The surface this binder covers is made of two helical stretches and their neighbouring loops on the target, a mycothiol-dependent enzyme of the maleylpyruvate isomerase family from Actinomycetes. The binder is a helical miniprotein of 72 residues.

Target sequence: MHLAEVYHASRTRLMEQAANLTEAQQSAQVPATPLWTVADVYRHLTGVASDVLTGRLEGRGTPEWTAVQVASRAELGLAEVCAEWDQIAPKLEQLIHDSGFEMARACFDVWAHEQDVADALGGEGDRSDPAIPTLVASLLAMLRGNWAAHPDLPTVELVVDGDSHRYGEGEPELTLRSSGYEFVRMIISRRSKEQMLAADWTGASPSRIFDALCVFPLPEDHLADVPGDARGWARD

Starting binder sequence: MTLFEKIKAVMKDNLAEFYKLYKEYIKEKGGIDIEDFRDIISEYTGDEDFFSLEELEENYPDLFGVLESLFL

Structure prediction before any mutation:
């Protein structure tokens, strides 16, 4: 599955969901992005698509950048937001298809926020989503780069859905075992430090590699208990 | 030498220094410039027409990973 197909599938599901959300659901706080309602997540996702396509990229990934996306659409209803997204997203999907990992942020962003919205509404993400292997492969490549760029990191073994991946020289000092779904959620910083420590580790002091494993700072609390912090996939 | 010229000077021999300098450059630029990215790929591979990301991952997996780390 191509990353463009991951983006398209997540967007399609989110837009179908939006058509059926009650006012209460639209106004529900999203635990992973506690400054945002469910509707605000849609405003952010539309804003990312618009900003990428129009070249508004200064400060990309910062809370300030994402806050403008949400604030600029604050007066729009969810149907209007989705209409804008539907109009511009095919151009972004073609750009993702024609580019590569320089557009991977947009793909992880939409998929991550689909899971965040599911959690906010009392549901669960689809652990059998065919996007999961593609997202895992992308993160494994990124982590290969992190270890190549930081040769002082301890050697790690990552066992994802039973498949072993080794980074560093010599015998692993640390081993992490996880499903593909949980691997993606952990590496994109959607698990607290306590949740990360409770994962299936072998070896001492796994927190010493959390900065190298996780794309963003880890949440202080569980997703449901993270108050007052603006978060998007890019860099809350 | 500019920061971009320093990046090109180290990229073949020192991926750790390449990562450090390019991260600083992306921060100074406020993002990733597509033309700069293409220059980096062309300089590293020696091939101005080399733009299959599948071929990049297959033939230069450490560079591919470092770039994905910088861009994600």
């Amino acid at each position: 599955m191509h990353l463009a197909e991951v983006y398209h599938a997540s967007r399609t599901r989110l837009m179908e969901q939006a058509a059926n959300l009650t006012e209460a659901q639209q106004s529900a706080q999203v635990p992973a992005t506690p400054l945002w309602t469910v509707a605000d997540v849609y405003r952010h996702l539309t804003g990312v698509a618009s900003d990428v396509l129009t070249g508004r990229l200064e400060g990309r990934g910062t809370p300030e950048w994402t806050a403008v996306q949400v604030a600029s659409r604050a007066e729009l209803g969810l149907a209007e937001v989705c209409a804008e997204w539907d109009q511009i997203a095919p151009k972004l999907e073609q750009l993702i298809h024609d580019s590569g990992f320089e557009m991977a942020r947009a793909c992880f962003d939409v998929w991550a926020h689909e899971q965040d919205v599911a959690d906010a509404l009392g549901g669960e993400g689809d652990r059998s989503d065919p996007a999961i292997p593609t997202l895992v492969a992308s993160l494994l490549a990124m982590l290969r780069g992190n270890w190549a760029a930081h040769p002082d990191l301890p050697t790690v073994e990552l066992v994802v859905d039973g498949d072993s991946h080794r980074y560093g020289e010599g015998e692993p000092e640390l081993t992490l075992r996880s499903s593909g779904y949980e691997f993606v959620r952990m590496i994109i910083s959607r698990r607290s430090k306590e949740q990360m420590l409770a994962a299936d580790w072998t070896g001492a002091s796994p927190s010493r590699i959390f900065d190298a494993l996780c794309v963003f700072p880890l949440p202080e609390d569980h997703l449901a208990d993270v108050p007052g912090d603006a978060r998007g996939w890019a860099r809350d | 030498m500019t920061l971009f010229e320093k990046i090109k000077a180290v990229m073949k021999d020192n991926l750790a220094e390449f990562y450090k300098l390019y991260k600083e450059y992306i921060k100074e630029k406020g993002g990733i410039d597509i033309e700069d990215f293409r220059d980096i790929i062309s300089e590293y591979t020696g091939d101005e027409d080399f733009f299959s990301l599948e071929e990049l991952e297959e033939n230069y997996p450490d560079l591919f990973g470092v770039l994905e780390s910088l861009f994600l």

One target stretch includes Phe101, Glu102, Arg105 and Phe108, and the other runs from Ser138 to Ala149. The binder's fifth helix lies against both, with its second, third and fourth helices adding contacts around it. Every structure and every effect on binding described here comes from computation, with nothing measured. Each variant makes one substitution in the working design, meaning the best design so far, which at first is the starting sequence.

## S69A

Is the S69A variant worth pursuing for binding?

Prediction: No, it is expected to bind worse. Ser69, in the binder's fifth helix, forms a hydrogen bond with target Asn146. Alanine lacks the hydroxyl and rests against target Met142 instead, while binder Leu72 loses its packing against target Arg105. The new nonpolar contact apparently does not repay these losses, so serine stays.

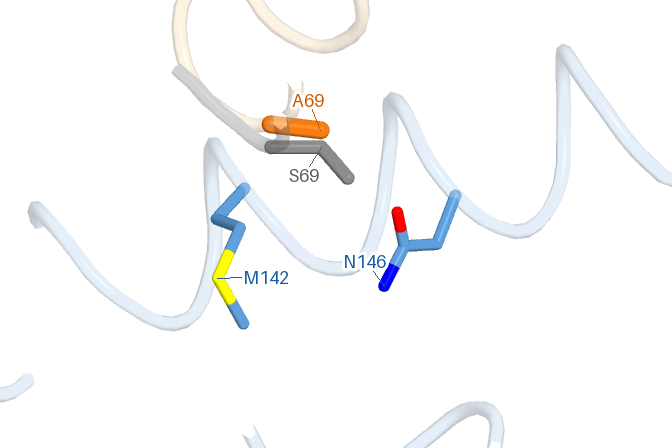
S69A is shown with the old side chain in gray, the new one in orange, and target Met142 and Asn146 in blue. In every panel, a dashed line is a polar contact in that particular model; only those that persist from model to model count as bonds in the text.

## L72Q

Does L72Q confer improved recognition of the target?

Prediction: No, modelled recognition worsens. Leu72, the binder's last residue, nestles among target Ala104, Arg105, Phe108 and Met142, and its backbone forms a hydrogen bond with Arg105. The glutamine variant cannot be placed reliably, but a polar amide probably suits this largely hydrophobic pocket poorly. Leucine is retained.

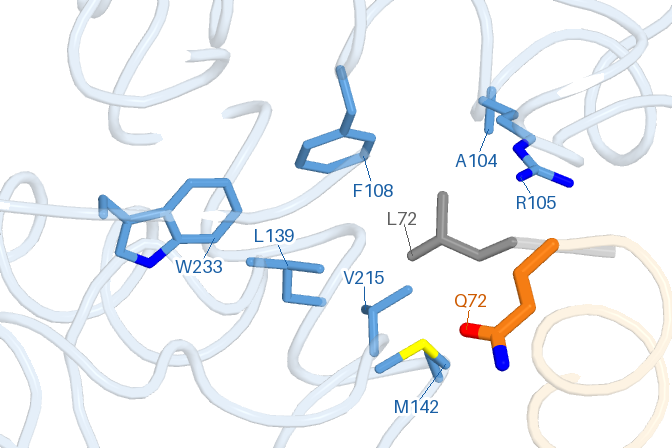
L72Q is shown with target residues including Ala104, Arg105, Phe108 and Met142.

## F64W

What is F64W likely to do to binding?

Prediction: Likely diminish it. Binder Phe64, in the fifth helix, touches target Phe101 and Ala141, bridging the two stretches. With tryptophan the binding geometry becomes uncertain. The larger ring may not fit a space that suits phenylalanine, and the working design is unchanged.

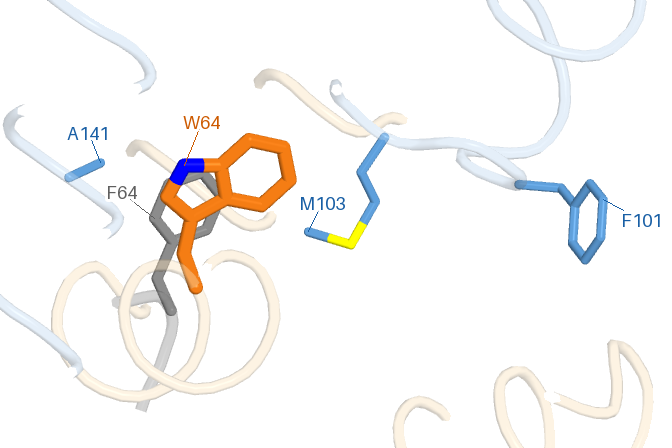
F64W is shown with target Phe101, Met103 and Ala141.

## F37Y

Is F37Y a neutral change as far as binding goes?

Prediction: No, it is computed to be detrimental. Phe37, in the binder's third helix, lies against target Phe101, and tyrosine does the same, so the contacts do not explain the loss. One possibility is that the added hydroxyl is costly to shield from water. Phenylalanine stays.

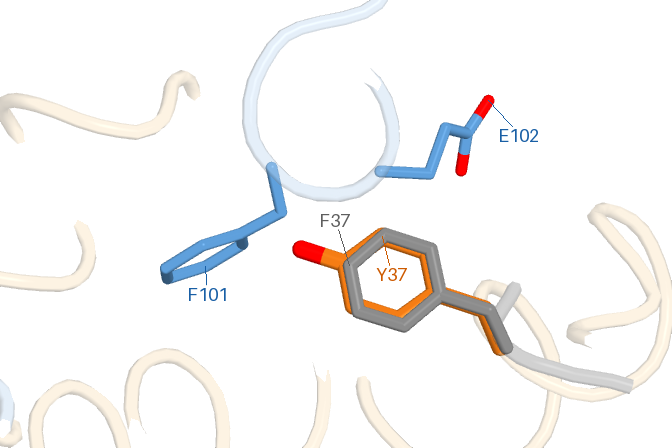
F37Y is shown with target Phe101 and Glu102.

## L53V

Is the L53V variant worth pursuing?

Prediction: Not for binding, which is expected to stay about the same. Leu53, in the binder's fourth helix, covers target Gly100 and Phe101. The shorter valine only grazes them, but binder Leu56 now reaches Phe101, which may compensate. The working design keeps leucine.

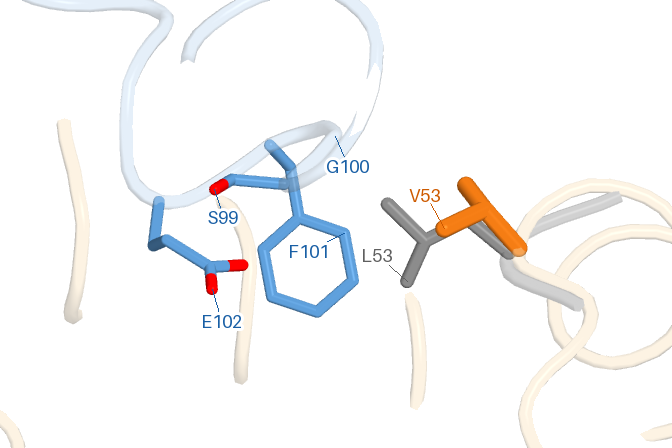
L53V is shown with target Ser99, Gly100, Phe101 and Glu102.

## L67K

Does L67K improve recognition of the target?

Prediction: No, modelled recognition becomes far worse. Leu67, in the binder's fifth helix, is among the hydrophobic side chains surrounding target Phe101. The lysine variant has no dependable placement, plausibly because it would bury a charge in that cluster. It is set aside.

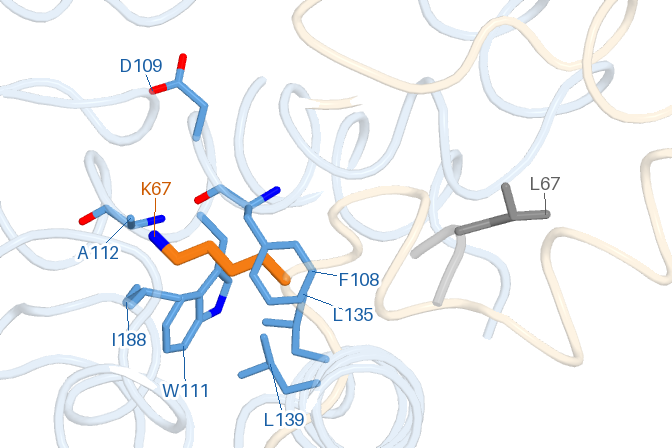
The L67K variant is laid onto the earlier design's pose, with target residues including Phe108, Asp109, Trp111 and Leu139.

## G65Y

What is G65Y likely to do to binding?

Prediction: Likely diminish it greatly. At Gly65, the binder's fifth helix just brushes target Ala141, Met142 and Gly145. Tyrosine might seem a way to add contact, yet it leaves the arrangement of the complex unresolved. The helices may pass too closely here to admit a large ring, and glycine stays.

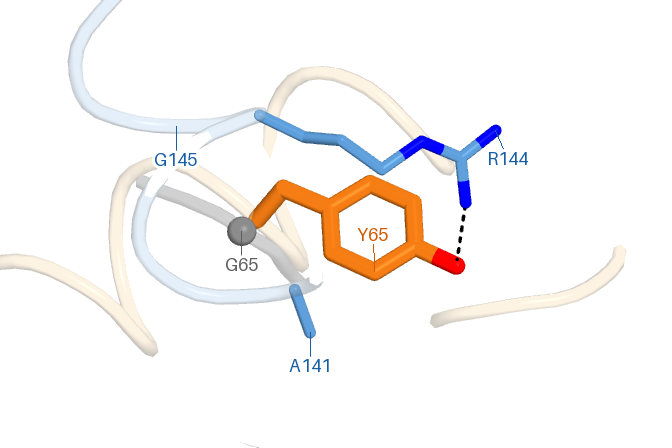
G65Y is shown with target Ala141, Arg144 and Gly145.

## E68P

Is E68P neutral as far as binding goes?

Prediction: No, it is computed to be highly detrimental. Glu68, in the binder's fifth helix, lies against target Phe101, Ser138 and Met142 and forms a hydrogen bond with Ser138. No reliable complex emerges with proline, which lacks a backbone amide hydrogen and probably distorts the helix. The substitution is dropped.

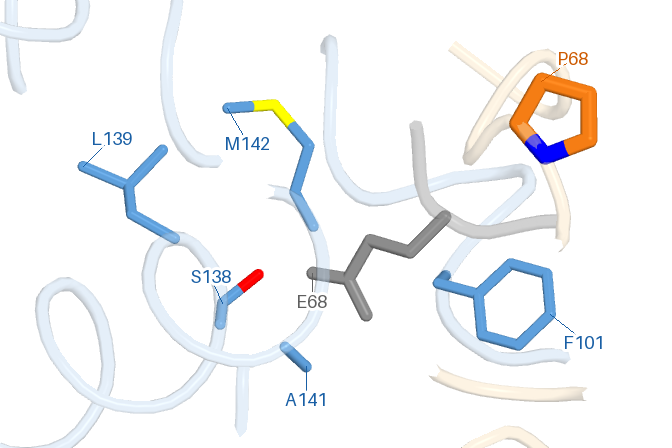
The E68P variant is laid onto the earlier design's pose, with target residues including Phe101, Ser138 and Met142.

## L53D

Is the L53D variant worth pursuing for binding?

Prediction: Yes, it is expected to bind better. Binder Leu53 offers only nonpolar contact to target Gly100 and Phe101. Aspartate still touches Phe101 and adds a hydrogen bond to its backbone. A carboxylate is a good partner for a backbone amide near the start of a helix, and this seems to outweigh the nearby negative charge of target Glu102. L53D enters the working design.

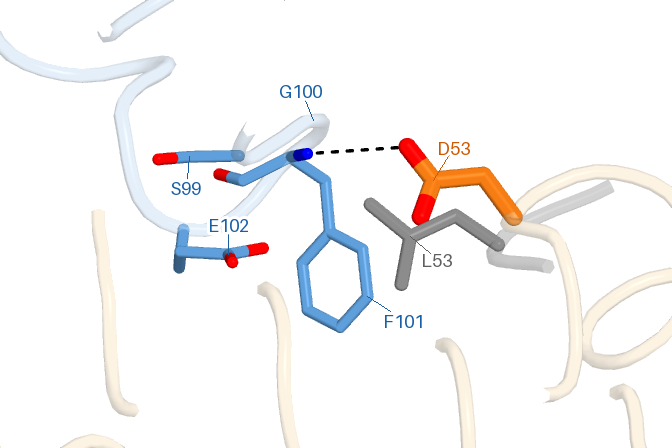
L53D is shown with target Ser99, Gly100, Phe101 and Glu102.

## I34S

Does I34S confer improved recognition of the target?

Prediction: Yes, modelled recognition improves. In the binder's third helix, Ile34 and its serine replacement both make only glancing contact with target Glu102, but binder Phe37 now settles against that glutamate. A small polar side chain may make room for this and be a better neighbour for the charge. I34S is carried forward with L53D.

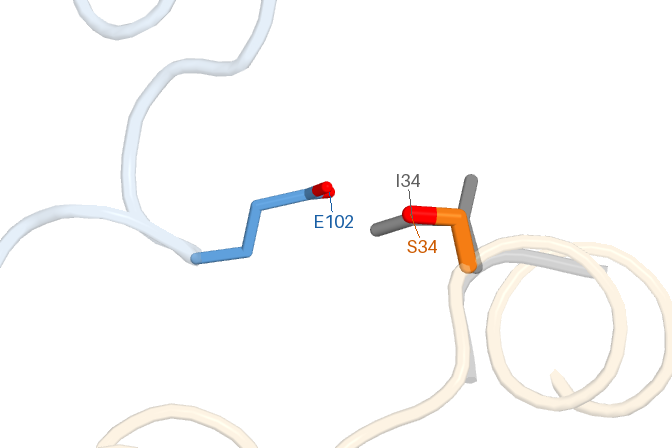
I34S is shown with target Glu102.

## L72Y

What is L72Y likely to do to binding?

Prediction: Likely diminish it sharply. At the binder's end, tyrosine keeps leucine's backbone hydrogen bond to target Arg105 and its contacts with Phe108 and Met142. It trades packing against target Ala104 and Arg105 for Leu139 and Val215, and gains a hydrogen bond to Ser138. These contacts do not explain so large a loss, though the pocket may accommodate a long, rigid ring poorly. Leucine stays.

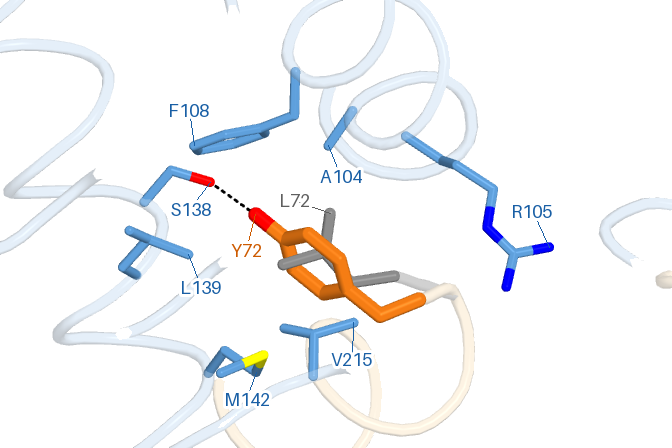
L72Y is shown with target residues including Arg105, Phe108, Ser138, Met142 and Val215.

## E68P in a new background

Is E68P neutral for binding now that L53D and I34S are present?

Prediction: No, it is again computed to be highly detrimental. Binder Glu68 still touches target Phe101, Ser138 and Met142, with its hydrogen bond to Ser138, and proline again leaves the placement in doubt. Gains elsewhere apparently cannot offset a disturbed fifth helix, so the working design stands.

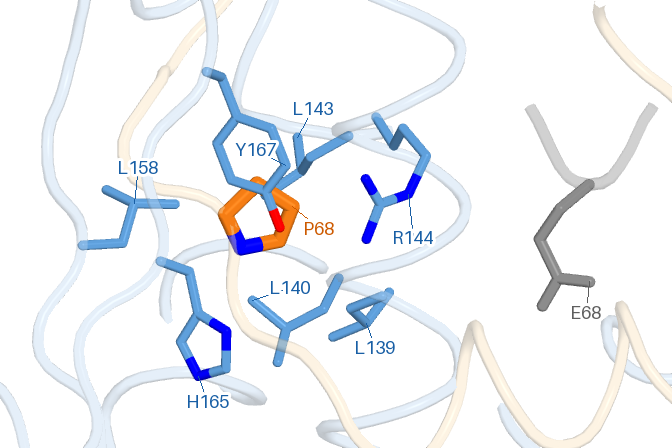
The E68P variant is laid onto the earlier design's pose, with target residues including Leu139, Leu140, Leu143 and Arg144.

## E68I

Is the E68I variant worth pursuing for binding?

Prediction: Yes, it is expected to bind better. Isoleucine gives up the contact and hydrogen bond that binder Glu68 makes with target Ser138, but stays against Phe101 and Met142. These nonpolar neighbours probably prefer a hydrocarbon to a partly buried charge, and isoleucine, unlike proline, preserves the helix's backbone hydrogen bonding. E68I joins the working design.

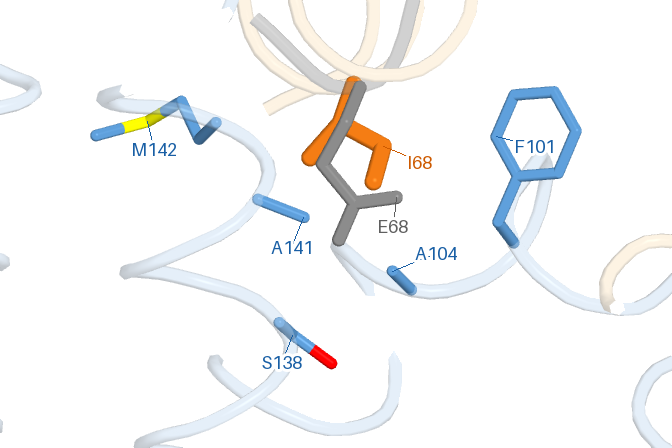
E68I is shown with target residues including Phe101, Ser138 and Met142.

## D53N

Does D53N improve recognition of the target?

Prediction: No, modelled recognition worsens. Binder Asp53 now touches target Gly100 and Phe101 and accepts a hydrogen bond from the Phe101 backbone. Asparagine, though similar in shape, keeps only the packing against Phe101. This suggests that aspartate's advantage comes from its charged hydrogen bond acceptor, and Asp53 remains.

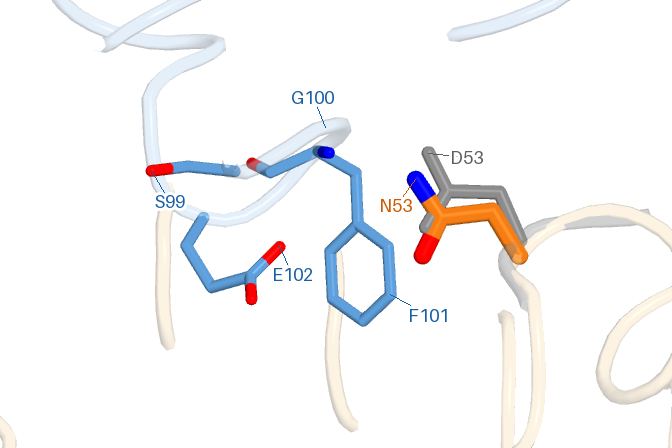
D53N is shown with target Ser99, Gly100, Phe101 and Glu102.

## A16K

What is A16K likely to do to binding?

Prediction: Likely little or nothing. Ala16, in the binder's second helix, meets target Ala149 at the rim of the interface. Lysine merely skims target Ala149 and His150, and its charge can presumably remain in water. With no clear gain, alanine is kept.

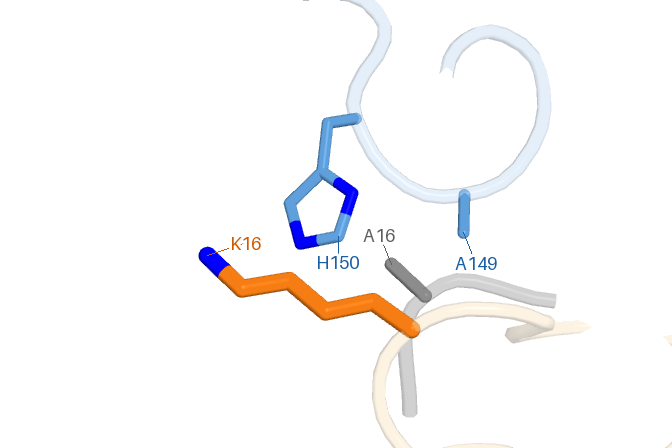
A16K is shown with target Ala149 and His150.

## F64E

Is F64E a neutral change for binding?

Prediction: No, it is computed to be severely detrimental. The binder loses the ring that spans target Phe101 and Ala141, and the glutamate variant cannot be positioned with confidence. Together with F64W, this suggests that the site needs both nonpolar character and a particular size. Phe64 stays.

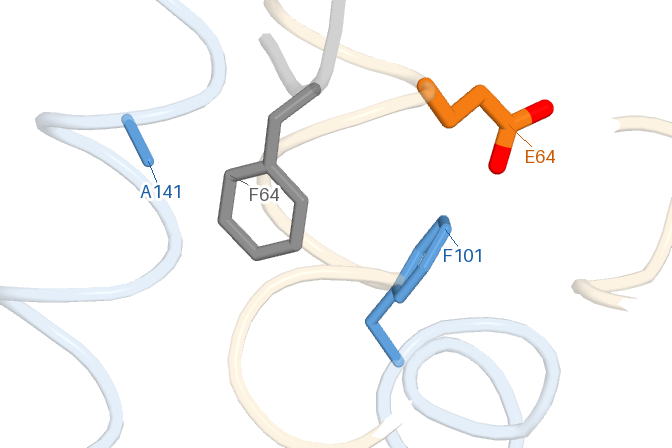
The F64E variant is laid onto the earlier design's pose, with target Phe101 and Ala141.

## V66A

Is the V66A variant worth pursuing for binding?

Prediction: No, it is expected to bind worse. Val66, in the binder's fifth helix, sits over target Gly145, which alanine scarcely reaches. Binder Leu15 gains contact with target Ala148 and Ala149, apparently without making up the difference. Because glycine has no side chain, the binder probably has to supply the bulk here. Valine is retained.

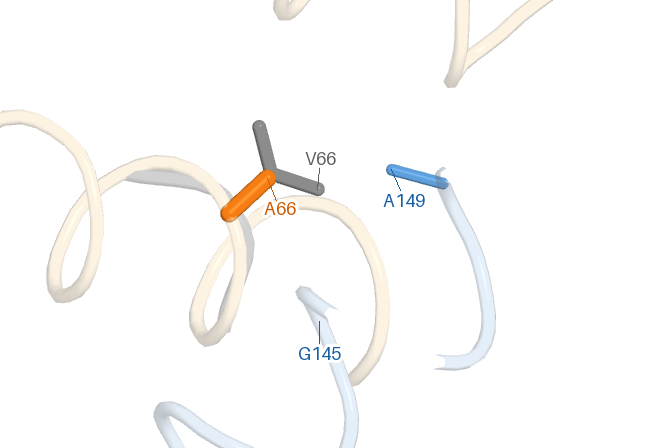
V66A is shown with target Gly145 and Ala149.

## F71L

Does F71L confer improved recognition of the target?

Prediction: Yes, modelled recognition improves. At the end of the binder's fifth helix, Phe71 and its leucine replacement both lie against target Phe101 and Glu102, while binder Leu72 loses its backbone hydrogen bond to target Arg105. The contacts do not account for the gain, although leucine may fit more easily beside Phe101. F71L is adopted.

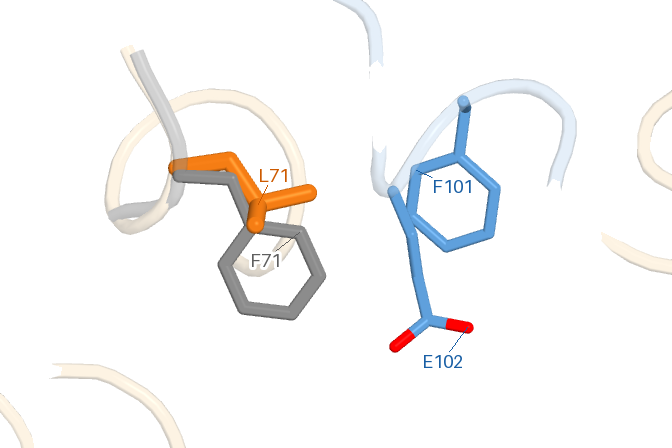
F71L is shown with target Phe101 and Glu102.

## What this target wants from a binder

The best design overall carries I34S, L53D, E68I and F71L. It is predicted to bind far better than the starting design, and its interface is modelled with confidence.

Final binder sequence: MTLFEKIKAVMKDNLAEFYKLYKEYIKEKGGIDSEDFRDIISEYTGDEDFFSDEELEENYPDLFGVLISLLL

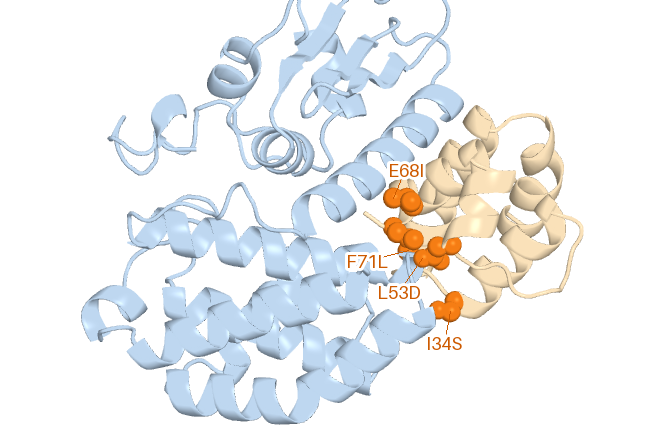
The whole final complex is shown with the target in pale blue, the binder in pale orange, and the side chains that differ from the start as orange spheres.

The predictions favor a hydrophobic enclosure around target Phe101, built from binder Phe37, Leu56, Phe64, Leu67, Ile68 and Leu71. They also favor leucine at binder position 72, in the pocket formed by target Ala104, Arg105, Phe108, Met142 and Val215. Opposite target Gly145, they prefer binder Gly65 to a large ring and Val66 to the smaller alanine.

Around this core, the predictions favor short polar side chains with specific partners: binder Asp53 for the backbone of target Phe101, Ser69 for target Asn146, and Ser34 for target Glu102. In the final model, that glutamate forms a hydrogen bond with binder Ser34 and a salt bridge with binder Arg38. Binder position 16, at the rim, tolerates either alanine or lysine.

The changes to avoid in the binder, by these predictions, are charge at positions 64 and 67, proline at 68, larger aromatic side chains at 37, 64, 65 and 72, a polar amide at 72, and loss of the hydrogen bonds made by Asp53 and Ser69.